Edits to a minibinder against invasion protein IalB

The target is invasion protein IalB from Bradyrhizobium, possibly a single domain of it.

Target sequence: MMRENNAGGYMRANQVSVLAMMLFAGTVCAHAKDERQIVGSWIVSNNEDRFGKGGTFVAAVLDQNGGTALAVRCIEKDLSIAVIDSSQDPKPLKVGTAYVVKMRTDKEPIMTTAGKAIGDRLIQFDTQADMVRTIRKGRETAIRLENDNGVSRTLIFPTKGNMKALARVADECNLD

Starting minibinder, 64 residues: MTDFERINRVYVAWMMSPDGNPELLEEFEELLKNAKLSPEQRKVKEEHLKDMKKELKKVKEKKQ

The predicted pose of the binder on its target:
């Protein structure tokens, strides 16, 4: 039965039964729990917040070795880039550790920013919108992380599918 | 896609989740049982599993 806004429609008991079945099928945890989607090289997790703060929109791509991820996030309208270390030393990062971050997408100019360990496996960058715009339009992004002792790592991220994968981040964080 | 990449995608999804997501932990643990990993890769992923379990325990202790 088509649900209508007709003045003649009194959709009480029958609609309640249909809604209960739809709630069971449509709302039971399977949707409300982190729906992951694969878009090209990216893992995308988009969580709406219909009641106010702007939701959580994340796309992450593994580096060439499959052990570290570059994440681009729009969390409650706050844009950030982070690295998730999924393969390296079993010991957690020391929260507060500072990094110099150099980013190069394709042959574009090198961009430099600061990063900080903000979790056991998470390094967040001081993020400018142009960094994300650059990642989004390129085919490959290199990230070099250097700590205060001069120890550095270089990570290479192929970004196939970036336009689609980052569409919700771009929309929700107003990158255009 | 290699088993290492597959399990790493689940780990990354778990890291992207705010509450330690026990469903992703279960998926990660199941994948780890059968994954074709080098000894070095397996050691690292087993340590990551321990970290994930520790984080879930912390989350449960904070919920009333």
């Amino acid at each position: 039965m088509m649900r209508e806004n007709n003045a003649g429609g009194y959709m009480r008991a029958n609609q309640v039964s249909v809604l209960a079945m739809m709630l069971f099928a449509g709302t039971v945890c399977a949707h409300a729990k982190d729906e992951r989607q694969i878009v090209g090289s990216w893992i995308v997790s988009n969580n709406e917040d219909r009641f106010g703060k702007g939701g959580t929109f994340v796309a992450a791509v593994l580096d060439q070795n499959g052990g570290t991820a570059l994440a681009v996030r729009c969390i409650e309208k706050d844009l950030s880039i982070a690295v998730i270390d999924s393969s390296q030393d079993p010991k957690p990062l020391k929260v507060g550790t500072a990094y110099v971050v150099k980013m190069r997408t394709d042959k574009e100019p090198i961009m430099t920013t600061a990063g900080k360990a903000i979790g056991d496996r998470l390094i967040q960058f001081d993020t400018q919108a142009d960094m994300v715009r650059t990642i989004r339009k390129g085919r490959e992004t290199a990230i070099r992380l250097e700590n205060d002792n001069g120890v550095s790592r270089t990570l290479i991220f192929p970004t196939k599918g970036n336009m689609k994968a980052l569409a919700r981040v771009a929309d929700e964080c107003n990158l255009d | 896609m290699t088993d290492f990449e597959r399990i790493n995608r689940v780990y990354v999804a778990w890291m992207m989740s705010p509450d330690g997501n026990p469903e992703l932990l279960e998926e990660f643990e199941e994948l780890l049982k059968n994954a074709k990993l080098s000894p070095e890769q397996r050691k690292v992923k087993e340590e990551h599993l321990k970290d994930m379990k520790k984080e879930l325990k912390k989350v449960k202790e904070k919920k009333q």

All structures and binding outcomes here are computer predictions, not measurements.

How does the E40K, H48F mutant stack up against the starting design?

Prediction: Ahead of it, so both edits carry forward into the parent sequence. In the binder's third helix, Phe48 keeps histidine's contact with target Ser86 and also reaches Arg121, as does binder Tyr11 once the binder repositions. Position 40 has no lasting contact either way. A nonpolar ring may suit the arginine's long side chain, though neither edit is tested alone.

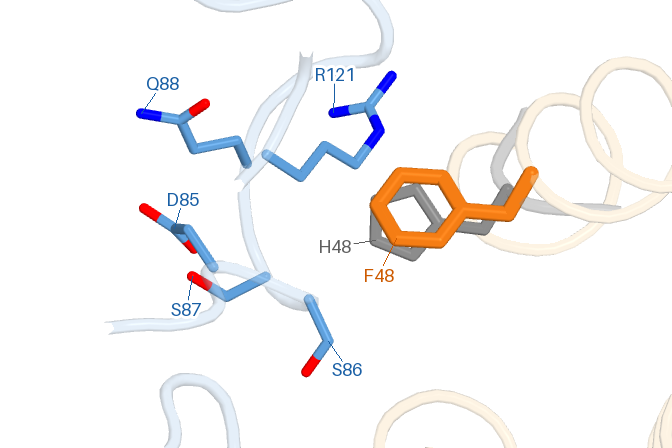
H48F beside target Ser86 and Arg121, with the old side chain gray, the new one orange and target residues blue. Here and below, any dashes link polar atoms that lie close in one sampled model; the text counts only contacts that most of the models share.

Would one expect the S17L, K60E mutant to bind less well than the parent sequence?

Prediction: No, better binding is expected, and both edits are kept. Binder Ser17, in the loop after the first helix, had no steady partner. Leu17 rests against target Asp34 and makes a backbone hydrogen bond to Arg3. The binder moves, bringing its Leu24 onto Asp34 too, while position 60 stays unengaged. The added loop contact is a plausible contributor.

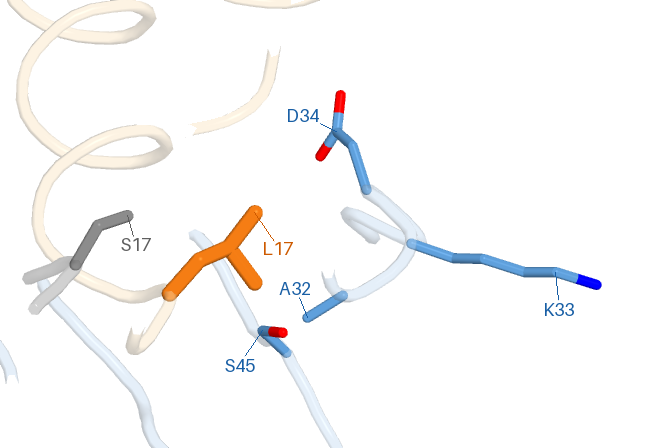
S17L near target Ala32, Lys33 and Asp34.

Do N8Y and Y11H weaken the interaction?

Prediction: Yes, it weakens, and the parent sequence stays. In the binder's first helix, Tyr8 trades asparagine's hydrogen bond to the target's Gly66 backbone for bonds to Gly67 and Thr68. His11 hydrogen-bonds to target Ser86 but gives up tyrosine's contacts with Ile84 and Arg121. The binder resettles, its Met16 leaving target Val44 and Ser45. The new hydrogen bonds seem not to repay the lost packing.

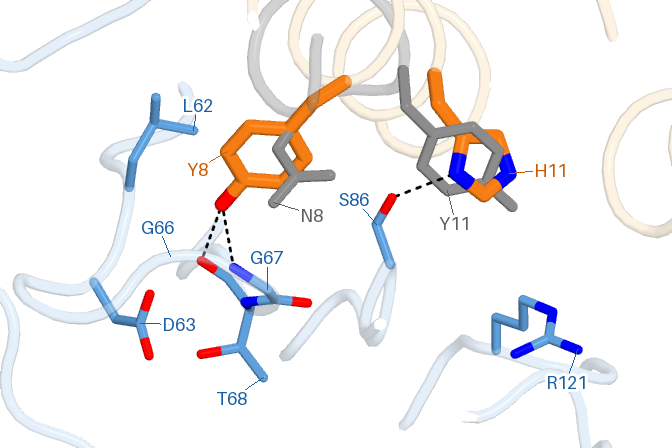
N8Y and Y11H among target Gly66, Gly67, Thr68, Ser86 and Arg121.

Where does the E47P, L56M mutant stand relative to the parent sequence?

Prediction: Far behind it. Binder Pro47 touches target Pro90 as glutamate did, and Met56 finds target His31 where leucine had no regular partner. But the binder is displaced: its Phe4 leaves target Gly67, and its Asp51 nears the similarly charged target Asp120. Proline lacks a backbone amide hydrogen and may distort the third helix.

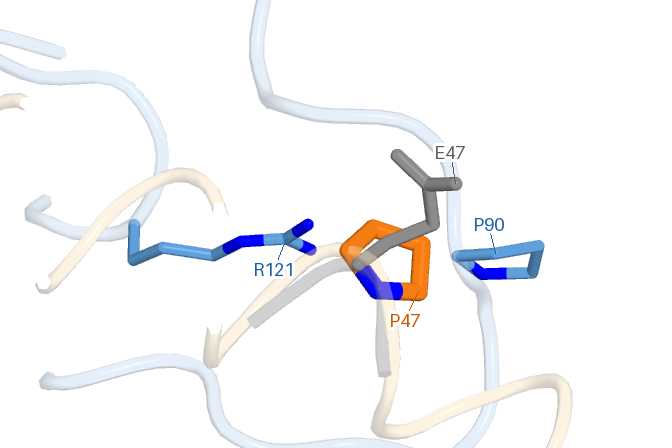
E47P by target Pro90 and Arg121, with the old binder overlaid on the new pose.

Should the P18K, L56E mutant be a poorer binder than the parent sequence?

Prediction: Yes, weaker binding is anticipated. In the binder's loop, Pro18 lay against target Ala32; Lys18 instead forms a salt bridge with target Glu76 as the binder changes position. Residue 56 makes no steady contact before or after. Proline's rigidity may be worth more here than a new charge pair.

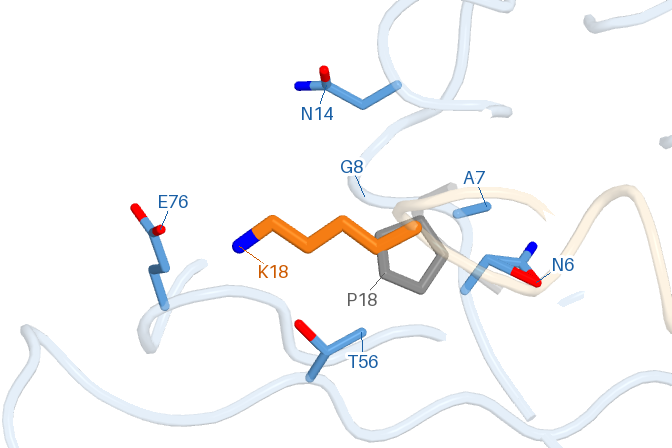
P18K with target Asn14, Thr56 and Glu76, the old binder overlaid on the new pose.

Do P22W and E47Y loosen the binder's hold?

Prediction: Yes, the modelled hold loosens. Binder position 22, opening the second helix, has no consistent target contact as proline or tryptophan. Tyr47 loses glutamate's contact with target Pro90 and only grazes Pro92 and Arg121. The binder shifts, and its Tyr11 parts from target Ile84. Neither large ring finds a surface to settle on.

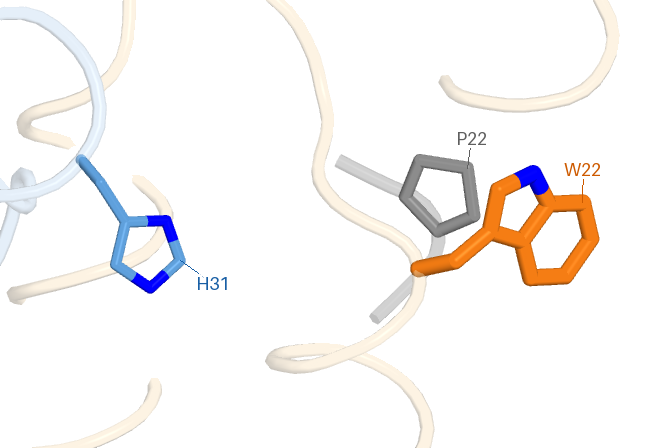
P22W near target His31.

How does the E27D, K62Y mutant compare with the parent sequence?

Prediction: It falls far behind. Glu27, in the binder's second helix, formed a salt bridge with target Arg36, which Asp27 scarcely reaches. Near the binder's tail, Lys62 brushed target Asn14, and Tyr62 merely brushes Gly9 and Tyr10. With the binder repositioned, its Leu24 leaves target Asp34. Aspartate keeps the charge but is probably too short.

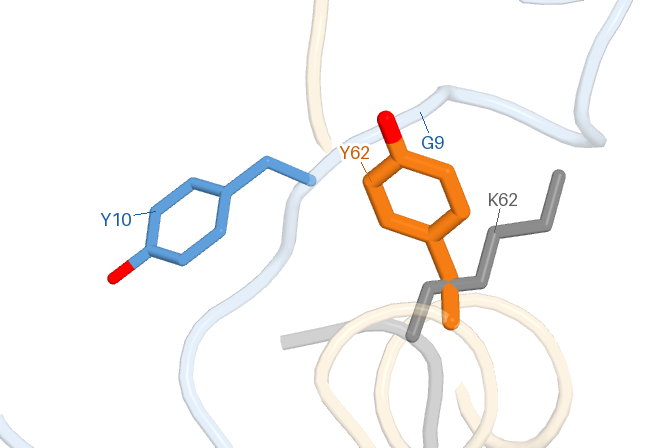
K62Y by target Gly9 and Tyr10, with the old binder overlaid on the new pose.

Would one anticipate weaker binding from the A13Q, P22G mutant?

Prediction: Yes, much weaker. Binder Gln13 retains alanine's contact with target Arg36 and extends to Ile43. The binder moves, however, and its Val12 loses Ile43 while its Leu24 loses target Asp34. Gly22, like the proline before it, has no steady partner. Crowding at 13 or extra flexibility at 22 could be responsible.

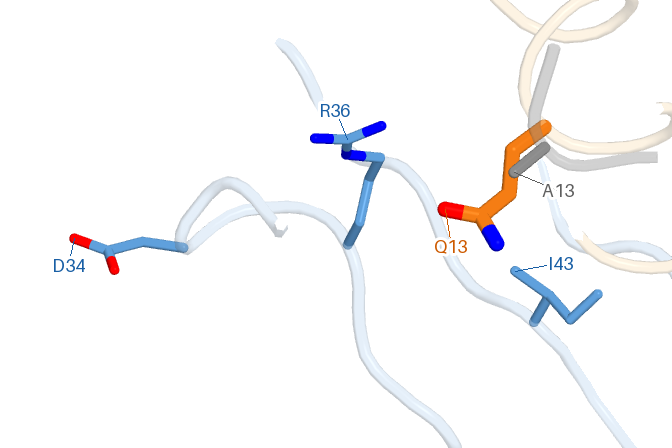
A13Q beside target Asp34, Arg36 and Ile43.

Is the interaction weakened by N8Y and K62N?

Prediction: Yes, greatly. Binder Tyr8 abandons asparagine's bond to target Gly66 for hydrogen bonds to the backbone of Gly67, Thr68, Ala69 and Ile84. Asn62 loses lysine's faint touch on target Asn14. In the altered pose, binder Phe4 leaves target Gly67 and binder Lys45 loses its bond to target Ser86. Both Tyr8 mutants suggest that the ring unseats its neighbours.

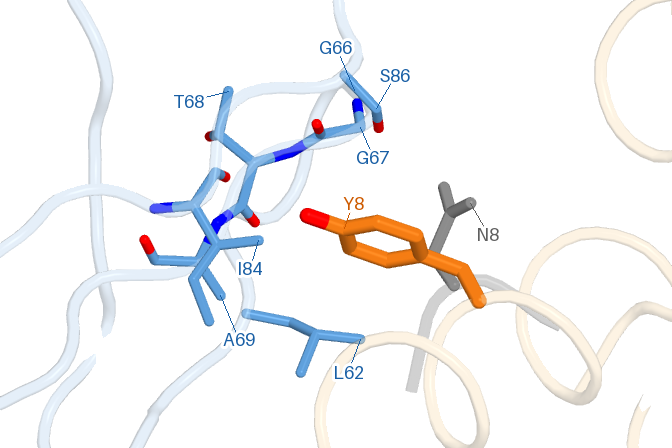
N8Y among target Gly66, Gly67, Thr68, Ala69 and Ile84.

How does the F4S, K62F mutant measure up to the parent sequence?

Prediction: Behind it. Binder Phe4 covered target Gly66 and Gly67, whereas Ser4 only skims Gln88. Phe62 finds no lasting partner, and binder Lys45 again loses its bond to the target's Ser86 backbone. Glycines expose backbone on which a flat ring can lie, and serine is probably too small to substitute.

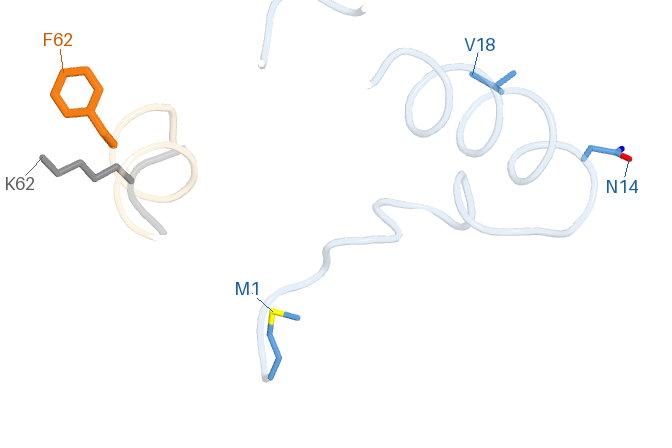
K62F with target Met1, Asn14 and Val18.

Is the M15E, P18W mutant expected to bind less well than the parent sequence?

Prediction: Yes, far less well. Binder Met15 lay against target Ile84 and Arg121; Glu15 keeps only Ile84, putting a charge beside a hydrophobic side chain. Trp18 gives up proline's contact with target Ala32 and gains nothing steady. The binder also shifts, drawing its Met16 off target Val44 and Ser45. Either edit could be costly.

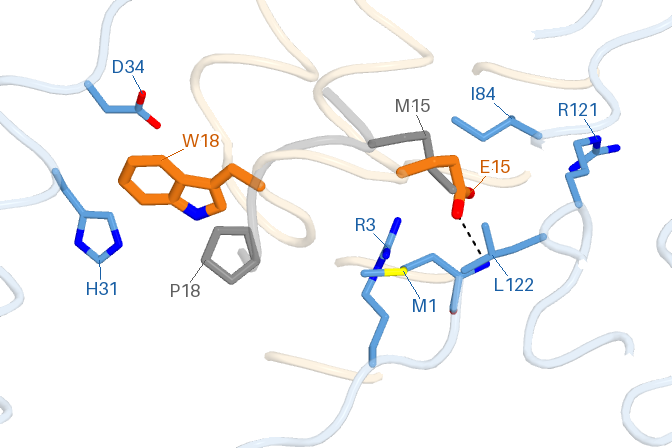
P18W and M15E with target His31, Asp34, Ile84 and Arg121.

Do E5R and E60D weaken the interaction?

Prediction: No, it tightens, and both edits enter the parent sequence. Binder Glu5 hardly met the target. Arg5 lies along target Leu62 and Gly66 and hydrogen-bonds to the backbone of Asp63 and Gln64, plausibly because it is longer and can donate to carbonyls. The previously unengaged binder position 60, now aspartate, hydrogen-bonds to target His31. Nearby, binder Leu56 meets His31 and binder Lys63 bonds to target Ala30. Either end could supply the gain.

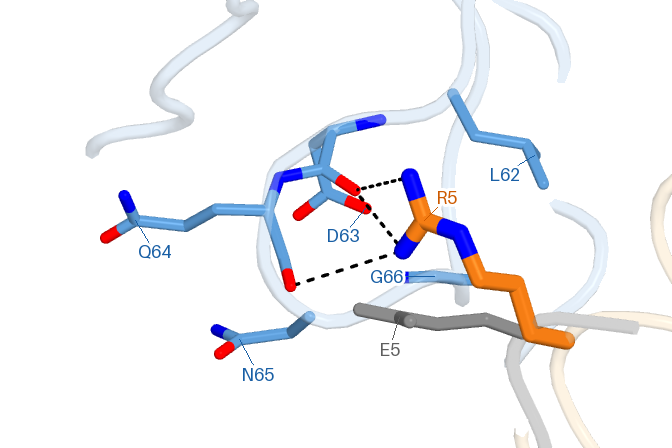
E5R along target Leu62, Asp63, Gln64 and Gly66.

How does the R9L, A13L mutant fare against the parent sequence?

Prediction: It trails. Binder Leu9 touches target Ile43 and Leu62 just as arginine did, while Leu13 spreads from alanine's partner, target Arg36, to Ile43 and Ser45. The binder is displaced, separating its Tyr11 from target Ile84 and its Val12 from target Ile43. As with glutamine, added bulk at 13 may crowd out Val12.

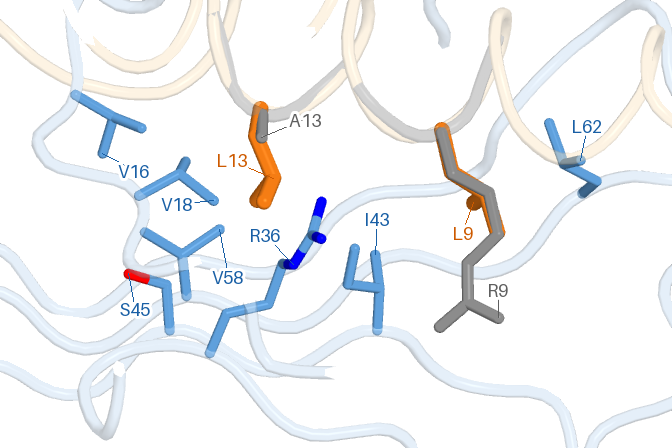
A13L and R9L by target Arg36, Ile43, Ser45 and Leu62, with the old binder overlaid on the new pose.

Would one expect the F4Q, L24H mutant to bind more weakly?

Prediction: Yes, more weakly. Binder Gln4 loses the ring's contacts with target Gly67 and Ser87 and only glances off Gln88. His24 keeps leucine's contact with target Asp34 and adds a hydrogen bond, but binder Leu17 and Pro18 let go of target Asp34 and Ala32, respectively. Again, removing the ring at 4 accompanies a decline.

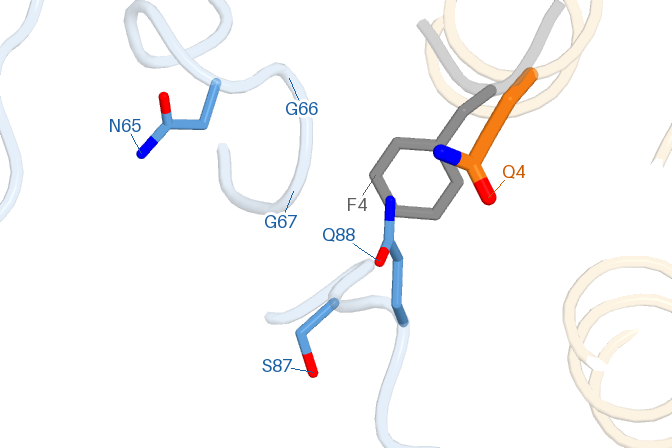
F4Q near target Gly67, Ser87 and Gln88.

Do F4Y and L25V weaken the binder's grip?

Prediction: No, the computed grip is essentially unaffected, and the parent sequence is retained. Binder Tyr4 stays on target Gly67, exchanging Ser87 for Gln88. Binder position 25 has no steady contact as leucine or valine. Some contacts elsewhere lapse, including that of binder Met16 with target Ala59, without evident cost. Either aromatic ring appears to serve at 4.

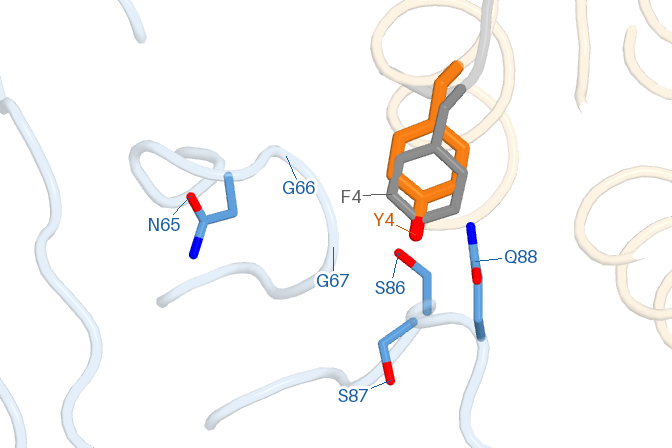
F4Y near target Gly67, Ser87 and Gln88.

How does the N21E, K63Y mutant stack up against the parent sequence?

Prediction: Behind it. In the binder's loop, Asn21 hydrogen-bonded to the target's Ala32 backbone, which Glu21 scarcely contacts. Tyr63 loses lysine's bond and packing with target Ala30. The binder moves, taking its Leu17 off target Ala32 and Asp34. Unlike asparagine, a charged glutamate side chain cannot donate a hydrogen bond, which may matter here.

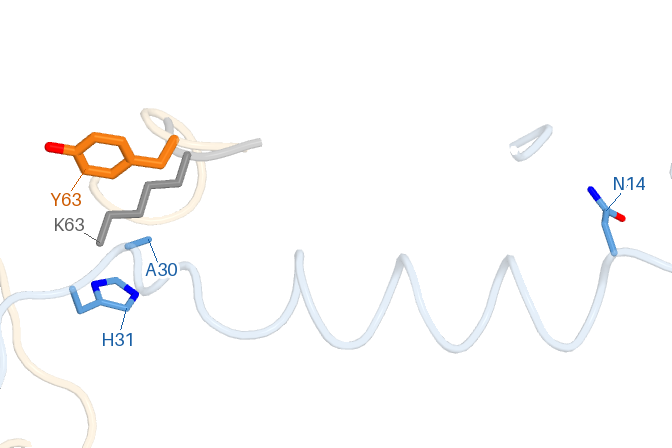
K63Y near target Asn14, Ala30 and His31.

Would the R9Y, M16Q mutant be expected to bind less well than the parent sequence?

Prediction: Yes, by a wide margin. Binder Tyr9 keeps arginine's contacts with target Ile43 and Leu62 and adds a bond to the Ser41 backbone. Binder Met16 nestled among target Ile43, Val44, Ser45, Val58, Ala59 and Ala60. Gln16 bonds to the Ile43 backbone but packs only against Ser45 and Val58, and binder Val12 loses target Ile43 and Ile84. A polar amide probably suits this largely hydrophobic patch poorly.

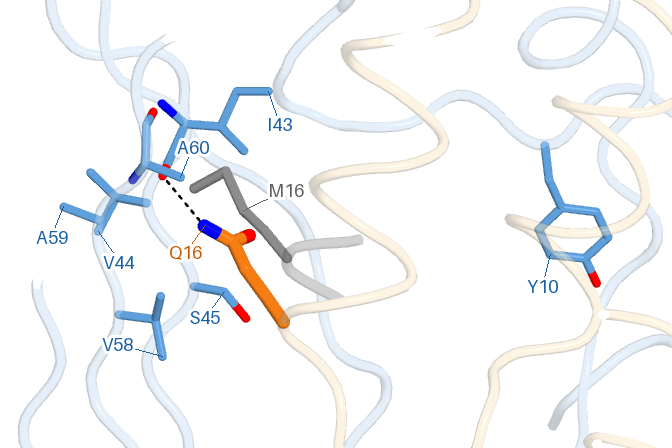
M16Q over target Ile43, Val44, Ser45, Val58, Ala59 and Ala60.

Do F48I and K63G weaken the interaction?

Prediction: No, it stays roughly level, and neither edit is adopted. Binder Ile48 touches target Ser86 and Arg121 as phenylalanine did, suggesting that nonpolar bulk is enough. Gly63 gives up lysine's bond to target Ala30 and only brushes Val28. That bond seems dispensable, so its loss is unlikely to explain the N21E, K63Y result.

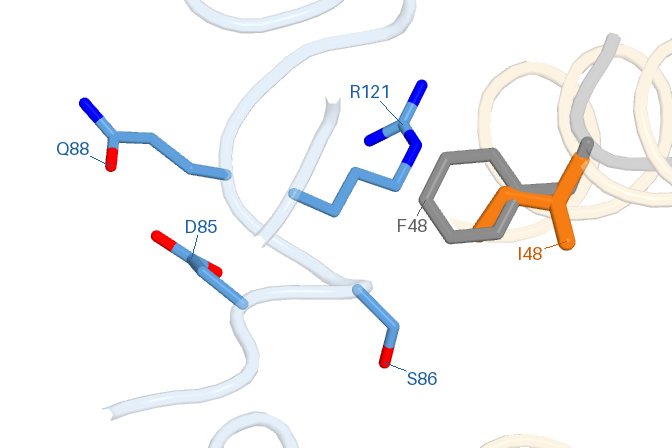
F48I beside target Ser86 and Arg121.

The best design overall carries E5R, S17L, E40K, H48F and K60D. It is predicted to bind far better than the starting design, with a confidently modelled interface.

Final sequence: MTDFRRINRVYVAWMMLPDGNPELLEEFEELLKNAKLSPKQRKVKEEFLKDMKKELKKVDEKKQ

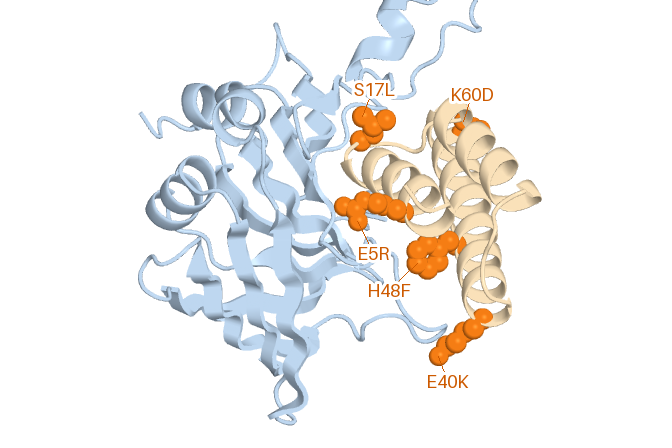
The whole final complex, with the target pale blue, the binder pale orange and side chains that differ from the start as orange spheres.

What does this target want from a binder? Since the edits come in pairs, single-position lessons are inferences. The predictions favor a first helix that lays nonpolar side chains across the target's strands: binder Met16 on the patch around Val58, with Tyr11, Val12 and Met15 around target Ile84. They also favor an aromatic ring at binder position 4 over target Gly67, arginine at 5 reaching the target's Asp63 and Gln64 backbone, a compact asparagine at 8, arginine at 9 and a small alanine at 13.

Around target Ala32 and Asp34, the favored binder residues are Leu17, Pro18, Asn21 and Leu24, with Glu27 long enough to pair with target Arg36. In the binder's third helix, the predictions favor phenylalanine or isoleucine at 48 against target Ser86 and Arg121. In the final model, binder Lys40 also pairs with target Asp89, and binder Asp60 bonds to target His31.

The predictions disfavor polar replacements at binder positions 4, 15 and 16, extra bulk at 8 and 13, and proline within the third helix. Every mutant replacing binder Pro18, Pro22 or Lys62 is also predicted to bind less well, though direct contacts explain little at 22 and 62. A new hydrogen bond or salt bridge is generally not favored when it comes at the expense of existing packing.